Biochemist: The target is a DUF2624 domain-containing protein from Bacillaceae.

Target sequence: MKIVQQIVNKKVNNITPKELLKYSKQYNIPITDQQAHTLVSVIRQQPVNIYNLEERRNLIKQIAQVTDRETARRVNELFQQLM

Starting binder sequence: SEEIERFKRMMDRFLEAVKRRAKEAENSGGGEEAYRAILLIGLILLAALFEALKYLEEEERKKNQ

Co-folded model of the target and the binder:
């Protein structure tokens, strides 16, 4: 399980907008190039261990600043499902 | 293997959760912007799960050699 967590963290912290657009096409979830770049840039500014509570809280706070508090709450629920 | 199939089932459930939470946020006043933001973040997490799945599949191949 720790190896899987390390892989997840590494991918989250190194995801590129190109990879995001690829997955969006694969799953038929259309996103714009600007949307992909904006969120990737937030993650890249402060690499995160999503399994660490304080680091995850900080990421959620930054997401709320770029979006809104309700959106950030729903995103936090997604992170919690990975726990 | 059972581990890999369980992981794939979890990934399917996660994708459905992403769609549901994005829809809930859209319906509660966040609009299309909230919908897209949640889908985007869900895609990042799904991509990470896919990388983990590739690792698990490779480990199973090593055990079968």
């Amino acid at each position: 399980m720790k190896i899987v967590q390390q892989i997840v963290n590494k991918k989250v912290n190194n995801i590129t907008p190109k990879e995001l657009l690829k997955y969006s096409k694969q799953y038929n979830i259309p996103i714009t190039d600007q949307q992909a770049h904006t969120l990737v840039s937030v993650i890249r500014q402060q690499p995160v261990n999503i399994y660490n509570l304080e680091e995850r809280r900080n990421l959620i706070k930054q997401i709320a600043q770029v979006t809104d508090r309700e959106t950030a709450r729903r995103v936090n629920e997604l992170f919690q499902q990975l726990m | 293997s059972e581990e890999i199939e369980r992981f794939k089932r979890m990934m399917d459930r996660f994708l459905e959760a992403v769609k549901r939470r994005a829809k809930e946020a859209e319906n509660s006043g966040g609009g299309e912007e909230a919908y897209r933001a949640i889908l985007l973040i869900g895609l990042i997490l799904l991509a990470a799960l896919f990388e983990a799945l590739k690792y698990l599949e490779e480990e199973e191949r090593k055990k079968n050699q």

Structural biologist: The structures and all effects on binding are computed, so they are presumably reasonable estimates, but none is a measurement.

Biochemist: With the starting binder as the reference, what's the likely effect of phenylalanine in place of its Leu49 and arginine in place of its Tyr55?

Structural biologist: Likely a large loss in binding. Both sit on the binder's second helix, where Leu49 rests against target Leu82 and Tyr55 covers target Ile3 and Ile7. The mutant has no reliable placement on the target. Extra bulk or a charge beside nonpolar residues could be responsible.

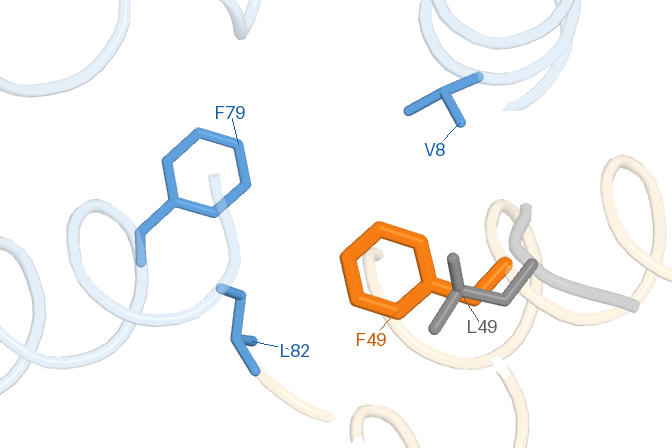
Phenylalanine in place of binder Leu49 near target Val8, Phe79 and Leu82, with the old side chain gray, the new one orange and target residues blue. The close-ups each come from a single predicted structure, whose polar contacts are dashed; some don't hold up in repeat predictions, and the text doesn't count them.

Biochemist: How would you classify lysine in place of Leu49: affinity-enhancing, affinity-reducing or neutral?

Structural biologist: Strongly affinity-reducing, by prediction. Lysine only grazes target Leu82, and binder Phe14 loses its contact with target Leu78. A charged side chain probably suits this hydrophobic spot poorly.

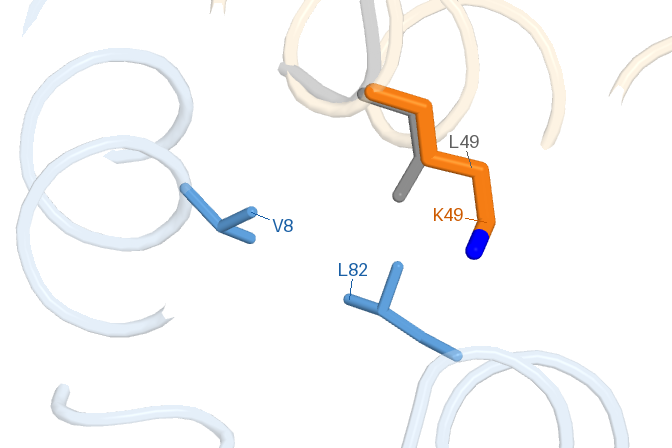
Lysine in place of binder Leu49, with target Val8 and Leu82.

Biochemist: Is phenylalanine in place of Leu45, with isoleucine in place of Ala47, harmful or helpful?

Structural biologist: Harmful, the prediction suggests. The phenylalanine keeps target Phe79 and Leu82 and adds Val8 and Ile50, while the isoleucine keeps target Tyr23 and adds Lys11 and Ile15. Earlier in the helix, though, contacts with target Gln35 and Arg74 disappear. Perhaps the added bulk shifts how the helix sits.

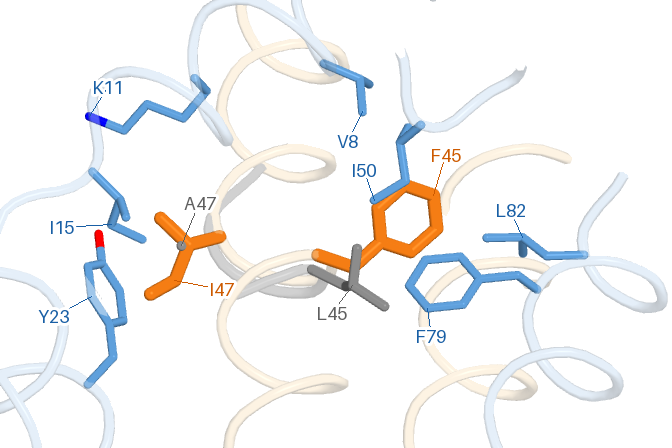
Phenylalanine in place of binder Leu45 and isoleucine in place of Ala47, with target Val8, Lys11, Ile15, Tyr23, Ile50, Phe79 and Leu82.

Biochemist: Does methionine in place of both Ile41 and Glu51 compromise binding relative to the reference?

Structural biologist: Yes, it is predicted to compromise it badly. In the reference, Ile41 nestles against target Leu39, Ile63 and Val75, and Glu51 lies along target Ile7 and Lys11. The mutant's position is too uncertain to read contacts from. It gives up both a branched side chain and an acid near a lysine, and either might matter.

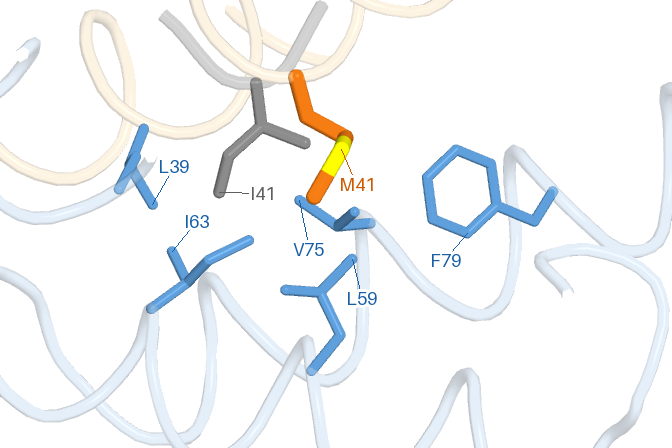
Methionine in place of binder Ile41, with target Leu39, Leu59, Ile63, Val75 and Phe79.

Biochemist: I'm curious whether methionine in place of Leu15, with asparagine in place of Leu40, holds the target more firmly.

Structural biologist: No, much less firmly, as modelled. On the first helix, the methionine keeps target Tyr27 and adds Ile29. Leu40 touches target Ile31, Gln35 and Leu39, but asparagine retains only Leu39, and binder Leu43 loses target Tyr27. I suspect a polar amide is unwelcome among these largely nonpolar neighbours, though the edits aren't separated.

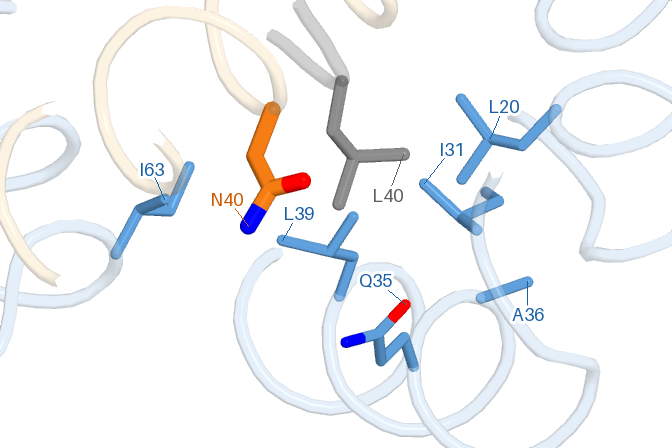
Asparagine in place of binder Leu40, with target Leu20, Ile31, Gln35, Ala36, Leu39 and Ile63.

Biochemist: Is arginine in place of Glu51 favourable or unfavourable for binding?

Structural biologist: Very unfavourable, computationally. The glutamate lies against target Ile7 and Lys11, whereas the arginine mutant finds no dependable binding position. Repulsion from Lys11 is plausible, and losing the acid could also explain why the mutant with methionine here struggles.

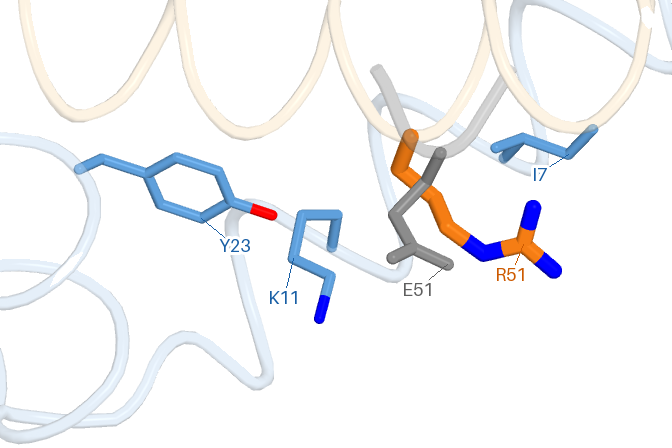
Arginine in place of binder Glu51, with target Ile7, Lys11 and Tyr23.

Biochemist: What should I expect from tryptophan in place of Leu49 and methionine in place of Ala52?

Structural biologist: Likely a steep loss in binding. Leu49 meets target Leu82, and Ala52 just brushes target Val4, Ile7 and Val8. With both enlarged, no convincing complex emerges, possibly through crowding. Leucine seems to suit position 49 better than rings or a charge, although only lysine appears there as a lone edit.

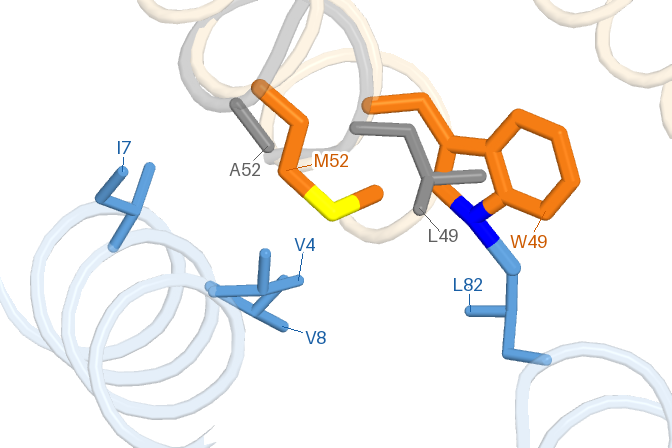
Tryptophan in place of binder Leu49 and methionine in place of Ala52, with target Val4, Ile7, Val8 and Leu82.

Biochemist: How do you classify the mutant with tyrosine in place of binder Leu39 and aspartate in place of Glu51?

Structural biologist: Affinity-enhancing, by prediction, so it becomes the reference with both edits. Tyrosine lies against target Ile29, as leucine does. The shorter aspartate lets go of target Ile7 but forms a salt bridge with Lys11. That charge pairing is an attractive explanation, but the tyrosine may contribute too.

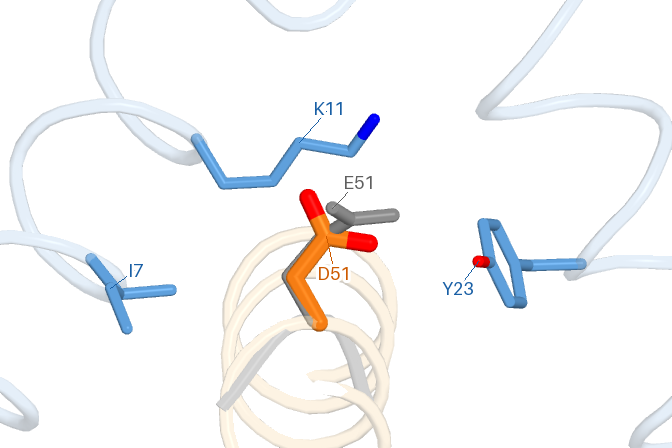
Aspartate in place of binder Glu51, with target Ile7, Lys11 and Tyr23.

Biochemist: Does tyrosine in place of Glu24, with phenylalanine in place of Leu45, harm or help?

Structural biologist: It apparently does great harm to predicted binding, leaving no trustworthy arrangement of the complex. Tyrosine cannot reproduce Glu24's salt bridge from the first helix to target Arg74. Phenylalanine may also be too bulky where Leu45 meets target Phe79 and Leu82, which would fit its earlier showing.

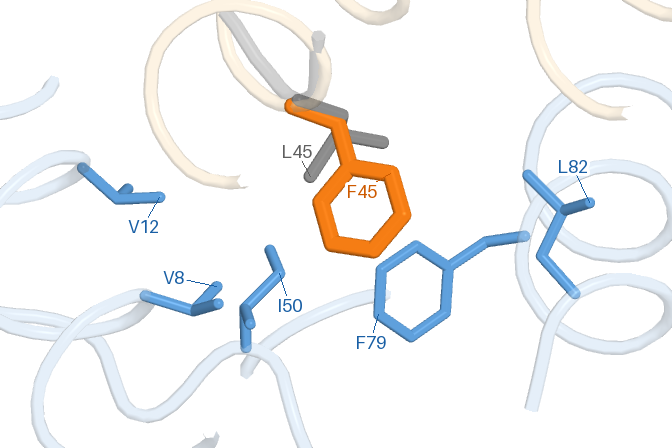
Phenylalanine in place of binder Leu45, with target Val8, Val12, Ile50, Phe79 and Leu82.

Biochemist: Do tyrosine in place of Leu43 and threonine in place of Asp51 compromise binding?

Structural biologist: Yes, severely, in the prediction. Leu43 sits among target Tyr23, Ser24, Tyr27, Ile29 and Ile31. Tyrosine gains a hydrogen bond to the Ile29 backbone but loses both target tyrosines. Threonine touches target Ile7 and Lys11 without the salt bridge. Either loss could outweigh the new hydrogen bond.

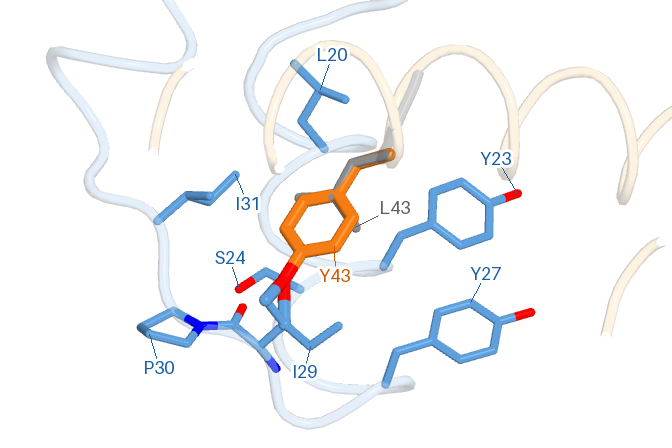
Tyrosine in place of binder Leu43, with target Leu20, Tyr23, Ser24, Tyr27, Ile29, Pro30 and Ile31.

Biochemist: Is the target bound more firmly with isoleucine in place of Ala17?

Structural biologist: No, it is expected to be bound far less firmly. Ala17, on the first helix, skims target Leu78 and Gln81. Isoleucine presses on Gln81, and binder Leu45 gains target Leu78. However, binder Arg21 loses its packing with target Glu77 and Leu78, and binder Arg36 loses its hydrogen bond to the target's Pro30 backbone. The larger side chain may wedge the first helix away.

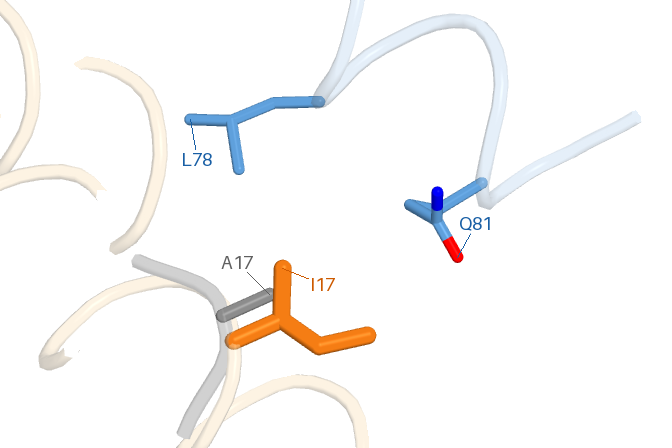
Isoleucine in place of binder Ala17, with target Leu78 and Gln81.

Biochemist: Tell me whether methionine in place of Ile41, with tryptophan in place of Tyr55, is favourable or unfavourable.

Structural biologist: Unfavourable, as computed. Tryptophan covers target Ile3 and Ile7 just as tyrosine does. Methionine keeps target Val75 and Phe79 but loses Leu39 and Ile63, and binder Leu40 also parts from target Leu39. That points toward isoleucine's shape mattering, without clearing the tryptophan.

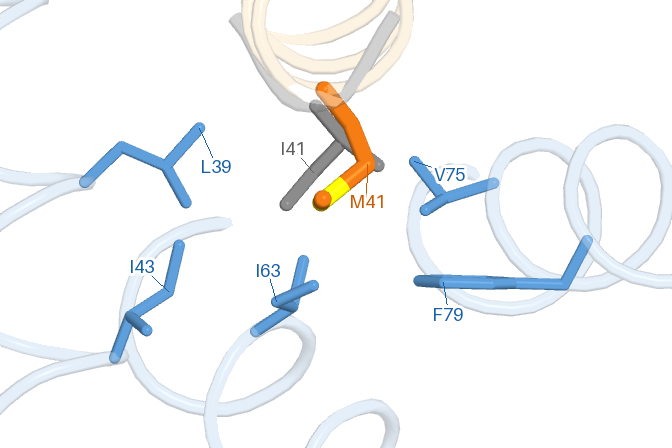
Methionine in place of binder Ile41, with target Leu39, Ile43, Ile63, Val75 and Phe79.

Biochemist: What's the likely effect of serine in place of Ala37 and glutamine in place of Tyr55?

Structural biologist: Likely a major loss in binding, with the mutant's placement unresolved. Ala37 lightly touches target Ile63, Thr67, Thr71 and Val75, and Tyr55 covers target Ile3 and Ile7. Both edits bring polar groups toward fairly nonpolar surfaces, which may be costly.

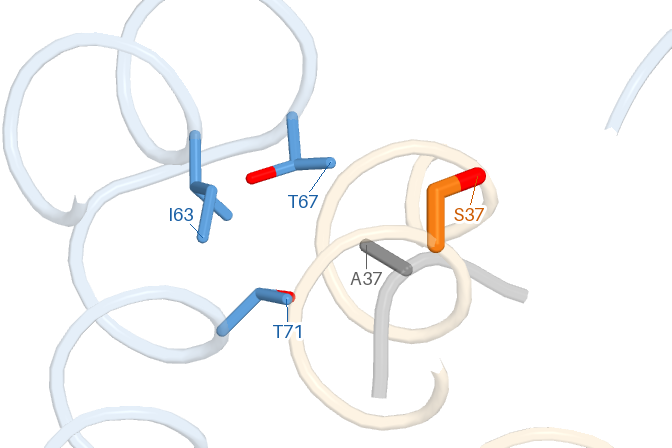
Serine in place of binder Ala37, overlaid on the reference pose, with target Ile63, Thr67 and Thr71.

Biochemist: Which class fits lysine in place of Leu15 together with histidine in place of Glu33?

Structural biologist: Affinity-reducing, according to the prediction. Lysine still lies on target Tyr27. Position 33 stays peripheral, its faint contacts moving from target Val66 and Thr67 to Thr67 and Thr71. Binder Arg36 loses its hydrogen bond to target Pro30, but these small changes offer no clear cause.

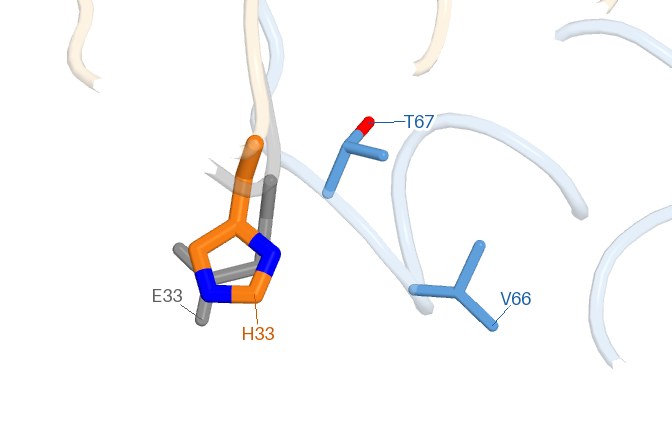
Histidine in place of binder Glu33, with target Val66 and Thr67.

Biochemist: Is glycine in place of Ala34 harmful or helpful?

Structural biologist: Helpful to predicted binding, apparently, and this mutant is now the reference. Ala34, early in the second helix, rests on target Thr71, while glycine only grazes Asp68 and Thr71. Removing the methyl might let the helix settle more comfortably, but the contacts don't account for the gain.

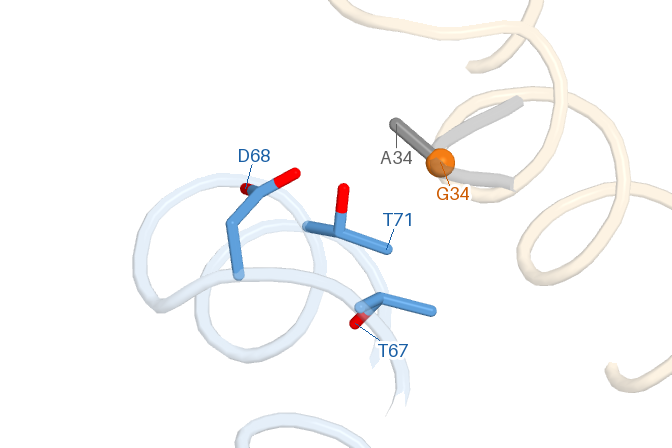
Glycine in place of binder Ala34, with target Thr67, Asp68 and Thr71.

Biochemist: Is binding compromised by leucine in place of Glu26 and valine in place of Ile41?

Structural biologist: Yes, heavily, as modelled. Position 26 makes no consistent target contact in either form. Valine keeps target Val75 and Phe79 but, like methionine, misses Leu39 and Ile63, and binder Leu43 loses target Leu20. Isoleucine probably fills this pocket best, though an indirect effect from position 26 remains possible.

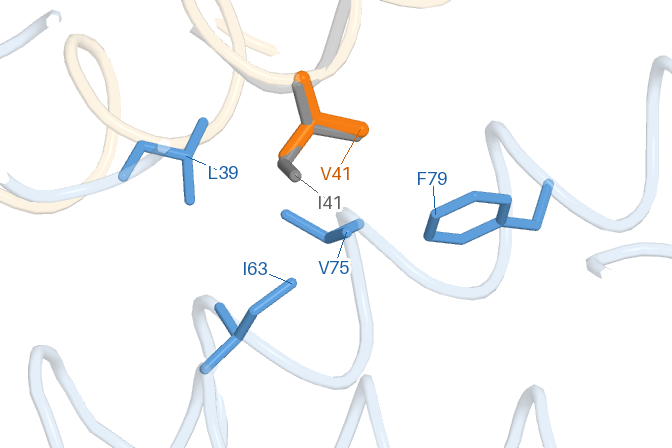
Valine in place of binder Ile41, with target Leu39, Ile63, Val75 and Phe79.

Biochemist: I wonder whether valine in place of Arg36, with alanine in place of Leu40, leaves the target more firmly bound.

Structural biologist: Yes, more firmly in the prediction, and both edits pass into the reference. Valine keeps target Gln35 without the hydrogen bond to Pro30. Alanine keeps target Leu39 while giving up Leu20, Ile31 and Gln35. Binder Ile41 and Ile44 now reach target Ile43, though Ile44 leaves target Leu39, and binder Leu56 gains target Val4. Smaller side chains may let the helix reseat. Asparagine also sheds contacts at position 40, so its mutant's trouble may lie more in polarity than in size.

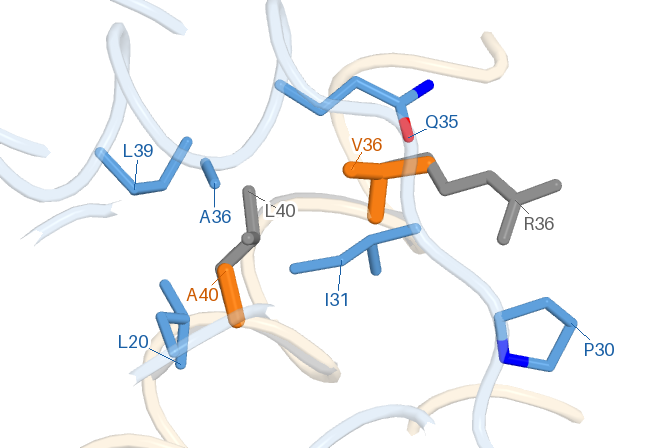
Valine in place of binder Arg36 and alanine in place of Leu40, with target Leu20, Pro30, Ile31, Gln35, Ala36 and Leu39.

Biochemist: Are leucine in place of Ile44 and proline in place of Ala47 favourable or unfavourable?

Structural biologist: Strongly unfavourable, by computation. Leucine keeps target Val12, Ile15 and Ile43 but loses Leu20. Proline still touches target Tyr23, yet it lacks the backbone amide hydrogen a helix needs and may distort this one. The first helix also shifts, losing target Tyr27 and Ile29, while binder Ala17 takes over target Gln81 from Phe14.

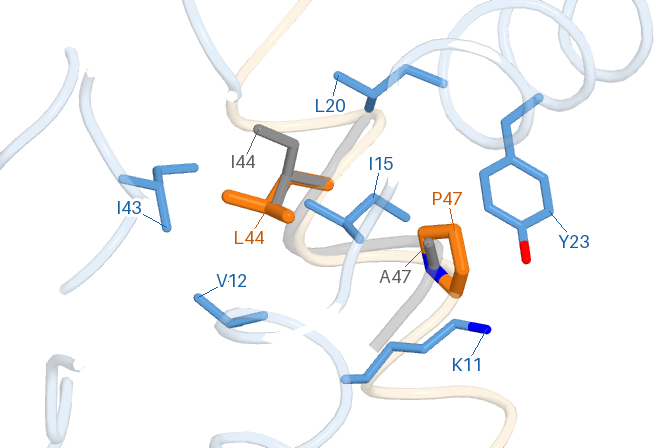
Leucine in place of binder Ile44 and proline in place of Ala47, with target Lys11, Val12, Ile15, Leu20, Tyr23 and Ile43.

Biochemist: What is threonine in place of Val36 likely to do?

Structural biologist: Likely no real change in binding, so valine stays. Valine rests on target Gln35, whereas the similarly shaped threonine brushes Pro30, Ile31 and Gln35. Binder Glu33 gains a backbone hydrogen bond to target Gln35, Ala40 trades target Leu39 for Ile31, and Ile41 and Phe50 lose target Ile43 and Tyr23 respectively. These changes seem to cancel.

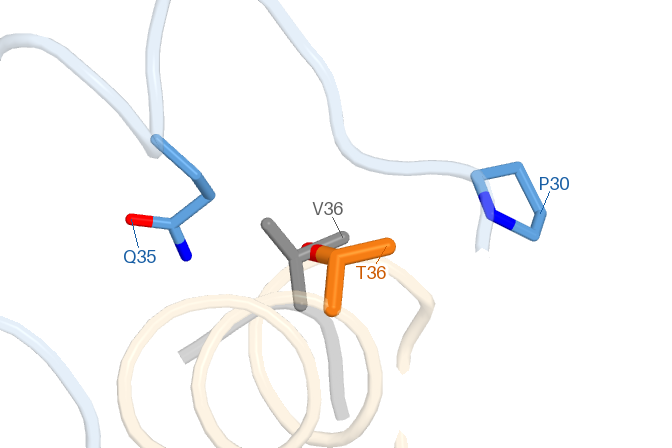
Threonine in place of binder Val36, with target Pro30 and Gln35.

Biochemist: Which design comes out best overall?

Structural biologist: The current reference, which carries Gly34, Val36, Tyr39, Ala40 and Asp51. It is predicted to bind far better than the starting binder, with a confidently modelled interface.

Final binder sequence: SEEIERFKRMMDRFLEAVKRRAKEAENSGGGEEGYVAIYAIGLILLAALFDALKYLEEEERKKNQ

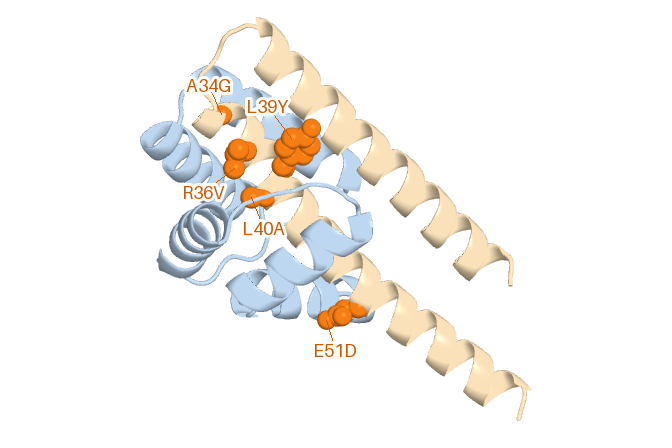
The final complex, with the target pale blue, the binder pale orange and side chains that differ from the start as orange spheres.

Biochemist: So what does this target want from a binder?

Structural biologist: The predictions favour a second helix with closely fitted aliphatic side chains. Binder Ile41 fills the pocket around target Leu39, Ile63 and Val75, Leu43 sits between target Tyr23 and Tyr27, Ile44 meets target Val12 and Ile15, and Leu45 and Leu49 cover target Leu82. Aromatic residues serve at the margins, with binder Tyr39 on target Ile29, Tyr55 on target Ile3 and Ile7, and Phe14 on target Leu78 and Leu82.

They also favour complementary charges, pairing binder Asp51 with target Lys11, Glu24 with target Arg74, and Arg21 with target Glu77. Small residues suit binder positions 17, 34 and, alongside valine at 36, position 40.

Lone edits argue against lysine at 49, arginine at 51 and isoleucine at 17. Paired edits warn, less decisively, against rings at 43, 45 or 49, replacing Ile41, polar groups on the hydrophobic face and proline in mid-helix. Throughout, predicted binding appears to depend more on how the whole binder sits than on how much any one side chain touches.